# Side chains at the interface of a minibinder and a fungal cell wall protein

The target, a cell wall protein from Drechmeria coniospora, had this sequence: MRLSNAFVLATTASAAAVSSPALPADDILLAINQSLRLVDSRAAMLVSQVRHGAINNVGTLADSYHELIFSLRGAVRAVDDVWRPLPKDAPMRIVESLRPFQKIPASLRSALKERLDAIAERPGGCQAVDDNNRQLGLDFDRLYWEIASSSSFSAIHETVSSQQKQFETAMRELTDEFSSRCLRRAQASA

The starting design was a 66-residue minibinder: DTWKEIKKIFFAYYFDFLEKNGYSDEEIVDEMREVFDKYYKAYNSGEKISVEEFDSEMKKLYDKVN

The two are predicted to dock like this:
């Protein structure tokens, strides 16, 4: 243990020294793309939790929203931390990683429609889901803007901005539709 | 960095507007985006940009509802 701890501490100090030098440009791009793929994975997990989860489980649905929001904020940080030139194909790889986002609002909308009654039957269920949907829209919008506003990604500025507008429109529509229908359903039960 | 200042101002107005008004004023949200895009294109083409003028343009849009 003592010699192992000494080598671990020396290795940790060497790892700390390695973390001081700038990451290679390929590693920075990989981190960004992994962050975006995590967002997509967490979105799929949220949709699955809405569609198949126990809605009466107070913490589980909220936890799934939180995990997705947290991944979005991590992706924003990864993009914001770019300070080195990236490979010439980096803009195209970013667009490829963003493209699956376009399916998220429709998937979430479908799952929420299937579970509307179950959500509305919970005290405060409609408001909790509505609040989370609105926060999700803001965090996605921030991620899109962080990419679109980066001078490192100027070649894809219009493409990202167009995808952002499509996503925002779809997200707003699902949020307003759910809020209206869920609250009416909850009031009809009272 | 001038561009970092532009981004800070945009995010401050744009997201505060969305938190207060939502997307119900889609026209103003689109106008904020158009102002940002104009300055983004100017900056990337090497044109000089004014942080003070950008702030004024964003404030004008923000104040239309608030």
């Amino acid at each position: 243990m003592r010699l192992s701890n000494a080598f671990v501490l020396a290795t940790t100090a060497s790892a700390a020294a390695v973390s001081s030098p700038a990451l290679p440009a390929d590693d920075i791009l990989l981190a960004i793309n992994q962050s975006l793929r995590l967002v997509d994975s967490r979105a799929a997990m949220l949709v699955s939790q809405v569609r198949h989860g126990a809605i009466n489980n107070v913490g589980t649905l909220a936890d799934s929203y939180h995990e997705l929001i947290f991944s979005l904020r991590g992706a924003v940080r990864a993009v914001d931390d770019v300070w080195r030139p990236l490979p010439k194909d980096a803009p195209m790889r970013i667009v490829e990683s963003l493209r699956p986002f376009q399916k998220i609002p429709a998937s979430l909308r479908s799952a929420l429609k299937e579970r509307l009654d179950a959500i509305a039957e919970r005290p405060g269920g409609c408001q909790a889901v509505d609040d989370n949907n609105r926060q999700l829209g803001l965090d996605f919008d921030r991620l899109y803007w962080e990419i679109a506003s980066s001078s490192s990604f100027s070649a894809i500025h219009e493409t990202v901005s167009s995808q952002q507008k499509q996503f925002e429109t779809a997200m707003r529509e699902l949020t307003d539709e759910f809020s209206s229908r869920c609250l009416r359903r909850a009031q009809a039960s009272a | 960095d001038t561009w970092k200042e532009i981004k800070k101002i945009f995010f401050a107005y744009y997201f505060d507007f969305l938190e207060k008004n939502g997307y119900s004023d889609e026209e103003i949200v689109d106008e904020m985006r158009e102002v940002f895009d104009k300055y983004y294109k100017a900056y990337n083409s090497g044109e000089k940009i004014s942080v003070e003028e950008f702030d004024s343009e964003m404030k004008k849009l923000y104040d239309k509802v608030n």

The site was mostly helical. It ran from target L138 past W145 to S149, through a serine-rich loop, and on from H157 to R172. The binder's first helix faced the stretch around W145, while its second reached from R172 to the serine loop. Below, residues numbered up to 66 are the binder's and all higher ones are the target's.

Every structure and binding outcome here was computed, and none was measured. Each trial made one or more replacements in the template, meaning the best design up to that point, and was compared with it.

## The first helix and the face around W145

Trial 1 combined F15Y, Y23F and N44D. One would have expected this variant to bind more weakly than the template. In the first helix, Y15 added hydrogen bonds to target D141 and the R142 backbone, but neighbouring Y14 lost its hold on W145. F23, in the connecting loop, gained contact with L138, and D44 remained at the fringe. New hydrogen bonds evidently did not guarantee a gain, although no single replacement could be blamed.

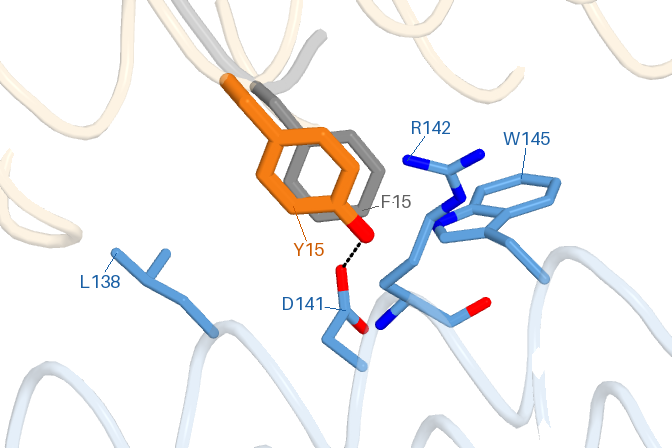
F15Y beside target L138, D141, R142 and W145, with the old side chain gray, the new one orange and target residues blue. Throughout, dashed lines are the polar contacts of just the one model drawn; the text counts only contacts that most of the models share.

Trial 2 tested F10H, which was predicted to lower affinity. F10 had rested against target W145. Histidine kept that contact and added a hydrogen bond, yet binder Y14 and R33 both lost contact with the tryptophan. A smaller, more polar ring probably suited this hydrophobic patch less well.

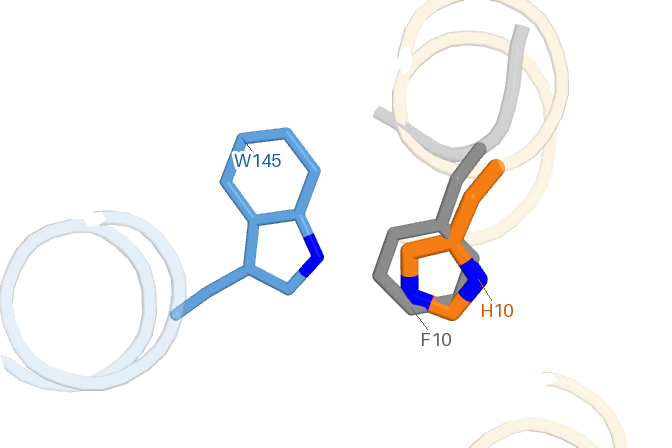
F10H beside target W145.

## The second helix, the serine loop and H157

Trial 3 introduced Y40F, and computed affinity roughly matched the template's. Phenylalanine lay against target S149, S154 and H157 as tyrosine had, giving up only the hydrogen bond to the S150 backbone. The ring therefore seemed to matter more than its hydroxyl. Y40 stayed.

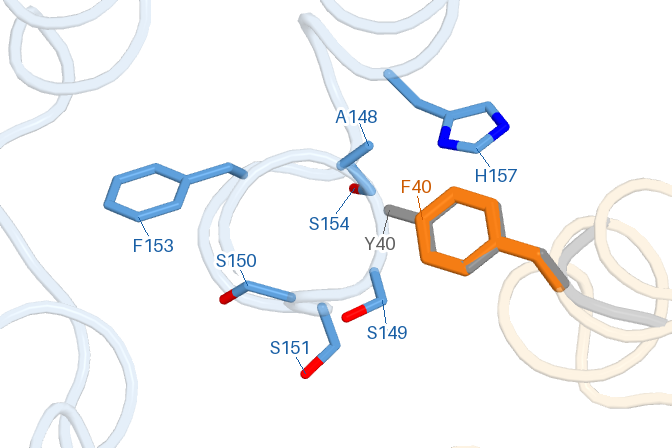
Y40F among target residues including S149, S150, S154 and H157.

Carrying K41Y in trial 4, the binder formed a far stronger modelled interaction. Lysine had made a salt bridge with target E158. Tyrosine hydrogen-bonded to that glutamate and also leaned against H157, while binder F11 gained contact with E146 and R33 with Q164. An exposed salt bridge competes with water and often earns little, so a ring that buried surface while keeping a polar partner plausibly offered more. This variant became the template.

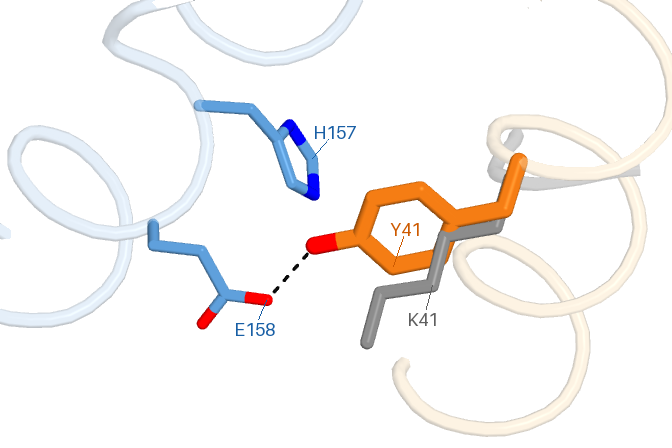
K41Y beside target H157 and E158.

## Charged and polar partners along both helices

Following F11R in trial 5, the binder was expected to hold the target about as tightly as before. F11, in the first helix, had touched target R142, W145 and E146. Arginine still lay along R142 and W145 and formed salt bridges with D80 and E146. However, it brought positive charge close to R142, and Y14 lost its contacts with W145 and E168. Gains and costs may have cancelled, and the template was unchanged.

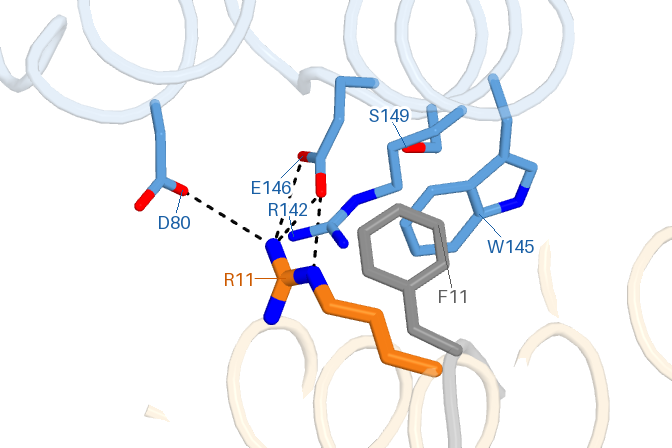
F11R with target D80, R142, W145, E146 and S149.

In trial 6, the Y41V variant, predicted recognition of the target was far poorer. Valine made no lasting contact with H157 or E158, and the extra contacts that F11 and R33 had gained in trial 4 vanished. Hydrophobicity alone apparently did not suffice; the position seemed to need tyrosine's reach and shape.

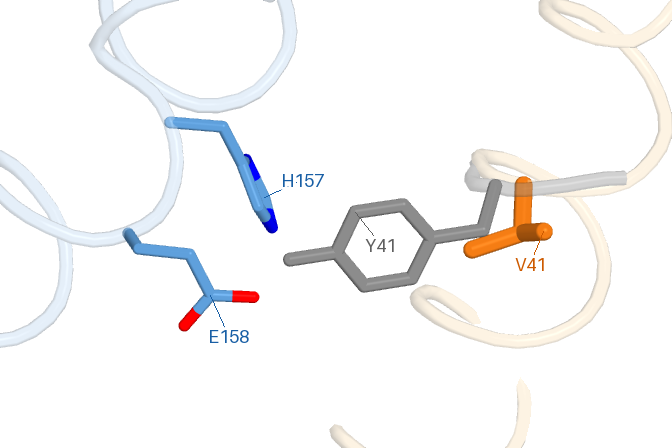
Y41V beside target H157 and E158.

Trial 7 made E26P, and one would have expected about equally tight binding. Near the start of the second helix, E26 had formed a salt bridge with target R172, and proline offered no steady substitute. That bridge seemed dispensable, and proline is generally tolerated in a helix's first turn. The template kept E26.

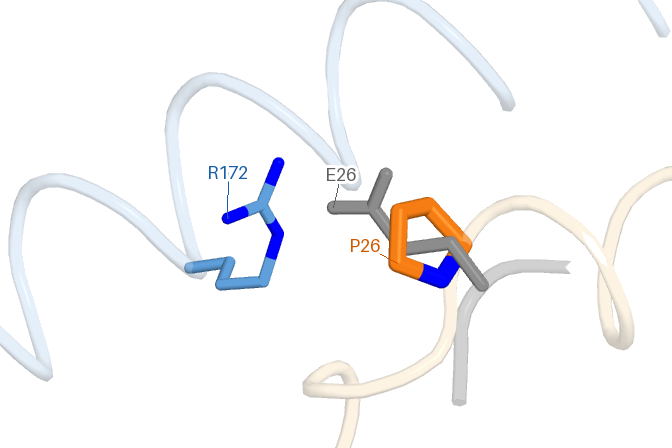
E26P beside target R172.

## The aromatic side chains around S149

Trial 8 tested Y40H, which was computed to lower affinity sharply. Y40 had nestled among target S149, S150, S154 and H157, but the variant could not be placed reliably on the target, so its contacts were unknown. Since phenylalanine had been tolerated, the likely preference was for a larger, less polar ring than histidine's.

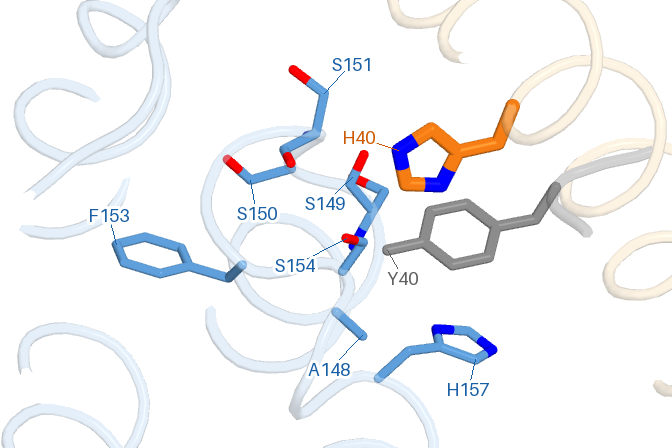
Y40H among target residues including S149, S150, S154 and H157.

Trial 9 combined K7Y, F36L and Y43N, and predicted affinity fell far below the template's. K7 had touched target S149, F36 had bridged W145 and S149, and Y43 had only grazed S151. No dependable complex emerged. Losing the ring at position 36 was a plausible cause, but the three replacements could not be separated.

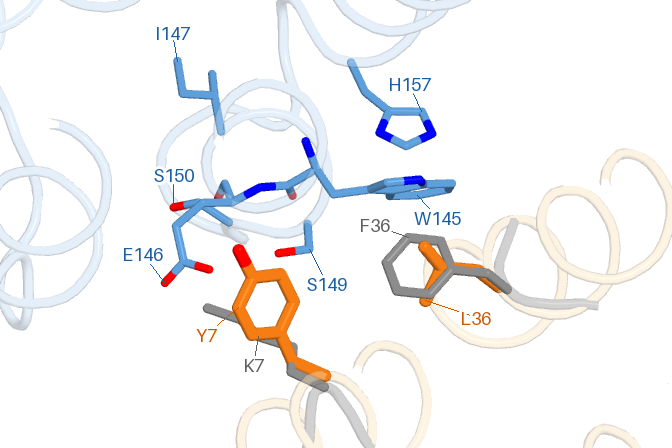
K7Y and F36L laid onto the template's pose, near target residues including W145, E146, S149 and H157.

## The connecting loop and the acidic pair D141 and E168

Carrying Y23F and R33K in trial 10, the binder made a far weaker modelled interaction. F23 stayed against target E168 and R172 but lacked tyrosine's hydrogen bond to D141. In the second helix, K33 kept arginine's contacts with W145, Q164 and E168 but lost a hydrogen bond to S161. Y14 also let go of E168, and F15 of W145. These scattered losses may have added up, though they did not clearly explain so large a drop.

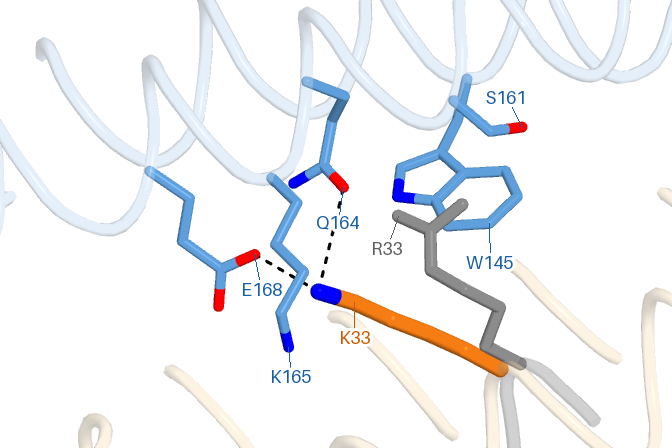
R33K with target W145, S161, Q164, K165 and E168.

Following F15Y alone in trial 11, the binder was expected to bind far less tightly. As in trial 1, the hydroxyl came with hydrogen bonds to target D141 and the R142 backbone. The ring left W145, however, while Y14 lost its bond to D141 and L18 its contact with L138. Y15 may have competed with Y14 for the aspartate and disturbed the surrounding fit.

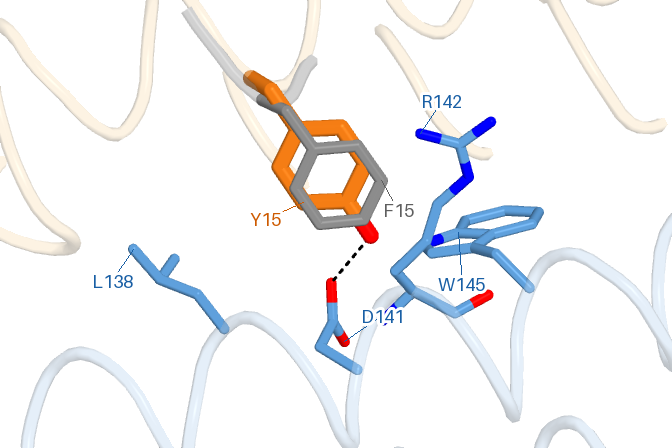
F15Y beside target L138, D141, R142 and W145.

In trial 12, which combined F11R, Y23F and V29I, predicted recognition improved. R11 again paired with target D80 and E146. F23 gave up the hydrogen bond to D141 but spread across G137, L138 and D141 as well as E168 and R172. I29 just brushed E168, and K7 gained contacts with W145 and S149. F11R alone had been neutral and Y23F had appeared in two poorer variants, so the credit belonged to the combination. All three replacements entered the template.

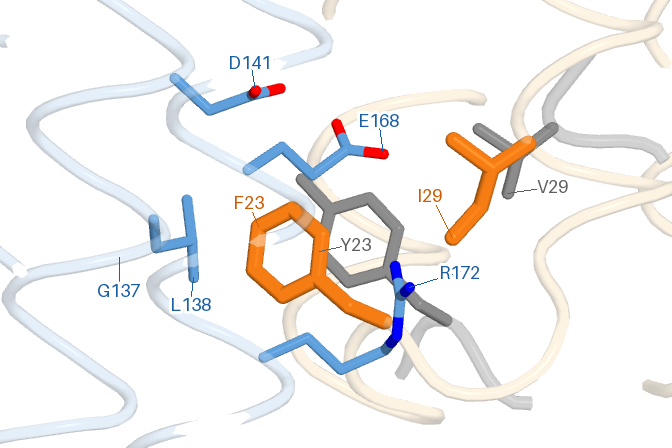
Y23F and V29I with target G137, L138, D141, E168 and R172.

## The loop after the second helix

Trial 13 made I49L, for which one would have expected essentially unchanged binding. Neither side chain made steady contact with the target, so exchanging these similar hydrophobic residues probably left the interface alone. I49 stayed.

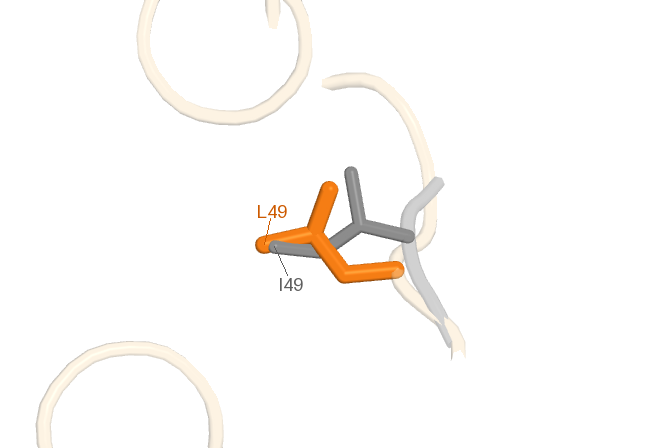
I49L, with no target residue close enough to be drawn.

## The surface from W145 to R172

Trial 14 paired F23Y with F36Q and was predicted to lower affinity greatly. Y23 regained its hydrogen bond to target D141 but lost contact with G137, and Y14 lost its own bond to D141. Q36 only skimmed W145 and S149, where phenylalanine had fitted closely. A flexible polar chain would be a poor substitute for a ring beside tryptophan, but the change at position 23 could also have contributed.

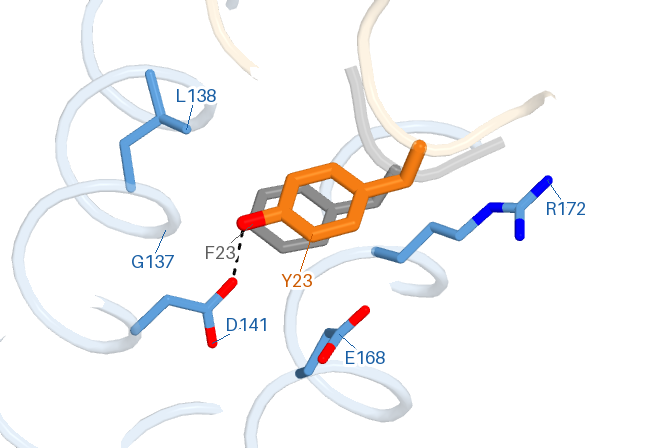
F23Y with target G137, L138, D141, E168 and R172.

Trial 15 combined E19R and R33K, and computed affinity stayed about level. At the end of the first helix, R19 had less contact with target L138 than glutamate had. K33 kept the salt bridge to E168, lost those contacts R33 had made with D141 and Q164, and no longer crowded the positive K165. Y14 regained its hydrogen bond to E168. The exchange appeared balanced, and neither replacement was kept.

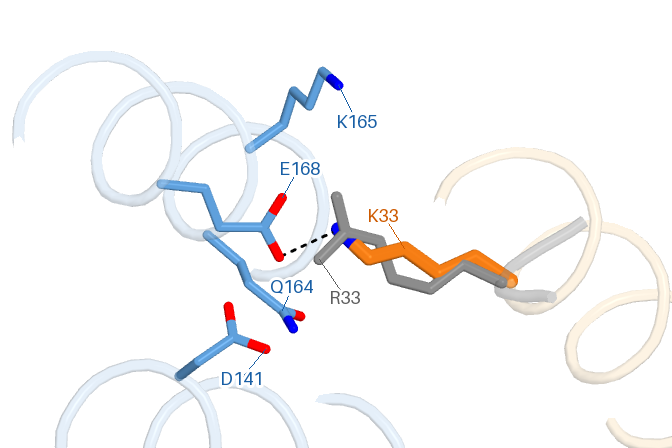
R33K with target D141, Q164, K165 and E168.

Carrying F10L, R11I and Y41V in trial 16, the binder formed a far weaker predicted interaction, and its position on the target was uncertain. The replacements removed a ring beside target W145, the charge that paired with D80 and E146, and the tyrosine at H157 and E158. Y41V had been very costly alone, so little could be concluded about the other two.

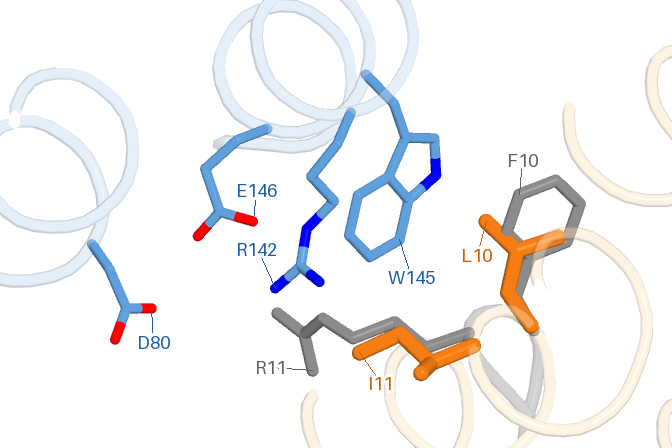
R11I and F10L with target D80, R142, W145 and E146.

Following F10A, I29V and F36Y in trial 17, the binder was expected to bind far less tightly, again without a trustworthy placement. F10 and F36 had both rested against target W145, whereas I29 had hardly reached E168. Shrinking one ring to a methyl group and adding a hydroxyl to the other may have spoiled the fit around the tryptophan, though no replacement was isolated.

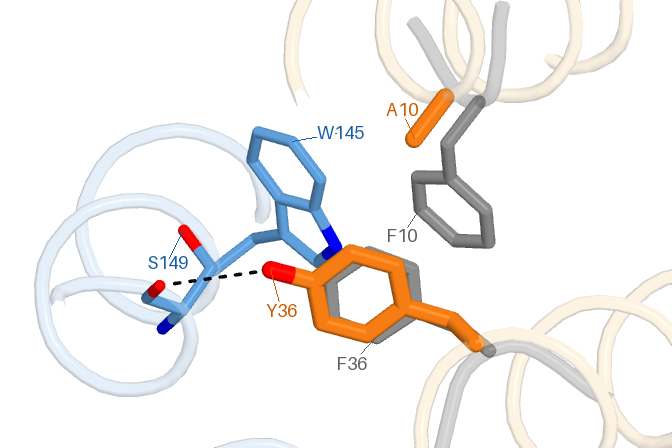
F36Y and F10A with target W145 and S149.

In trial 18, which joined E26P and R33K, predicted recognition was better than the template's. P26 lost the salt bridge but still lay against target R172. K33 kept its bridge to E168, gave up the one to D141 and avoided K165. Y14 hydrogen-bonded to E168, and L18 settled against L138 and D141. E26P had been neutral in an earlier template and R33K had given mixed results with other partners, so neither could claim the gain alone. Both were kept.

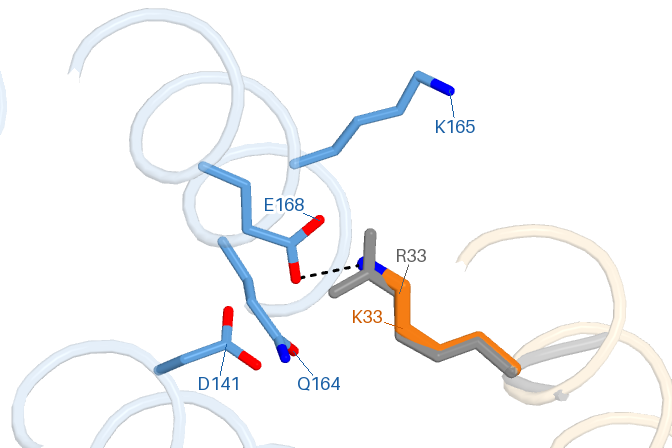
R33K with target D141, Q164, K165 and E168.

## What the target wanted from a binder

The design from trial 18 was the best overall. It carried F11R, Y23F, E26P, V29I, R33K and K41Y, had a confidently modelled interface, and was predicted to bind far better than the starting design.

Its sequence was: DTWKEIKKIFRAYYFDFLEKNGFSDPEIIDEMKEVFDKYYYAYNSGEKISVEEFDSEMKKLYDKVN

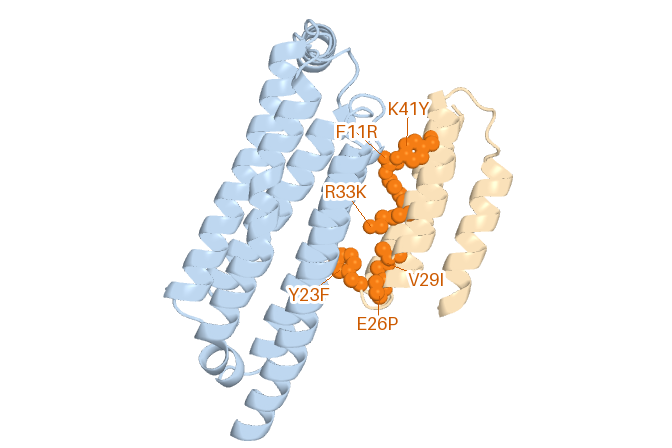
The final complex, with the target pale blue, the binder pale orange and side chains that differ from the start as orange spheres.

The predictions favored an aromatic centre. Binder F10, F15 and F36 surrounded target W145, although the evidence for F36 came only from combined replacements. Position 40 accepted tyrosine or phenylalanine against the serine loop and H157. The clearest single gain was tyrosine at position 41, reaching both H157 and E158.

Around that centre, the best model placed Y14 between target D141 and E168, with L18 against L138. Arginine at 11 and lysine at 33 met the acidic E146 and E168, while F23 and P26 lay against R172. Those four replacements accompanied gains only in combination, so they were best treated as dependent on their neighbours.

The predictions disfavored histidine at 10 or 40, tyrosine at 15 and valine at 41. Overall, they favored keeping large rings closely fitted to the target over adding hydrogen bonds that came at the expense of neighbouring contacts.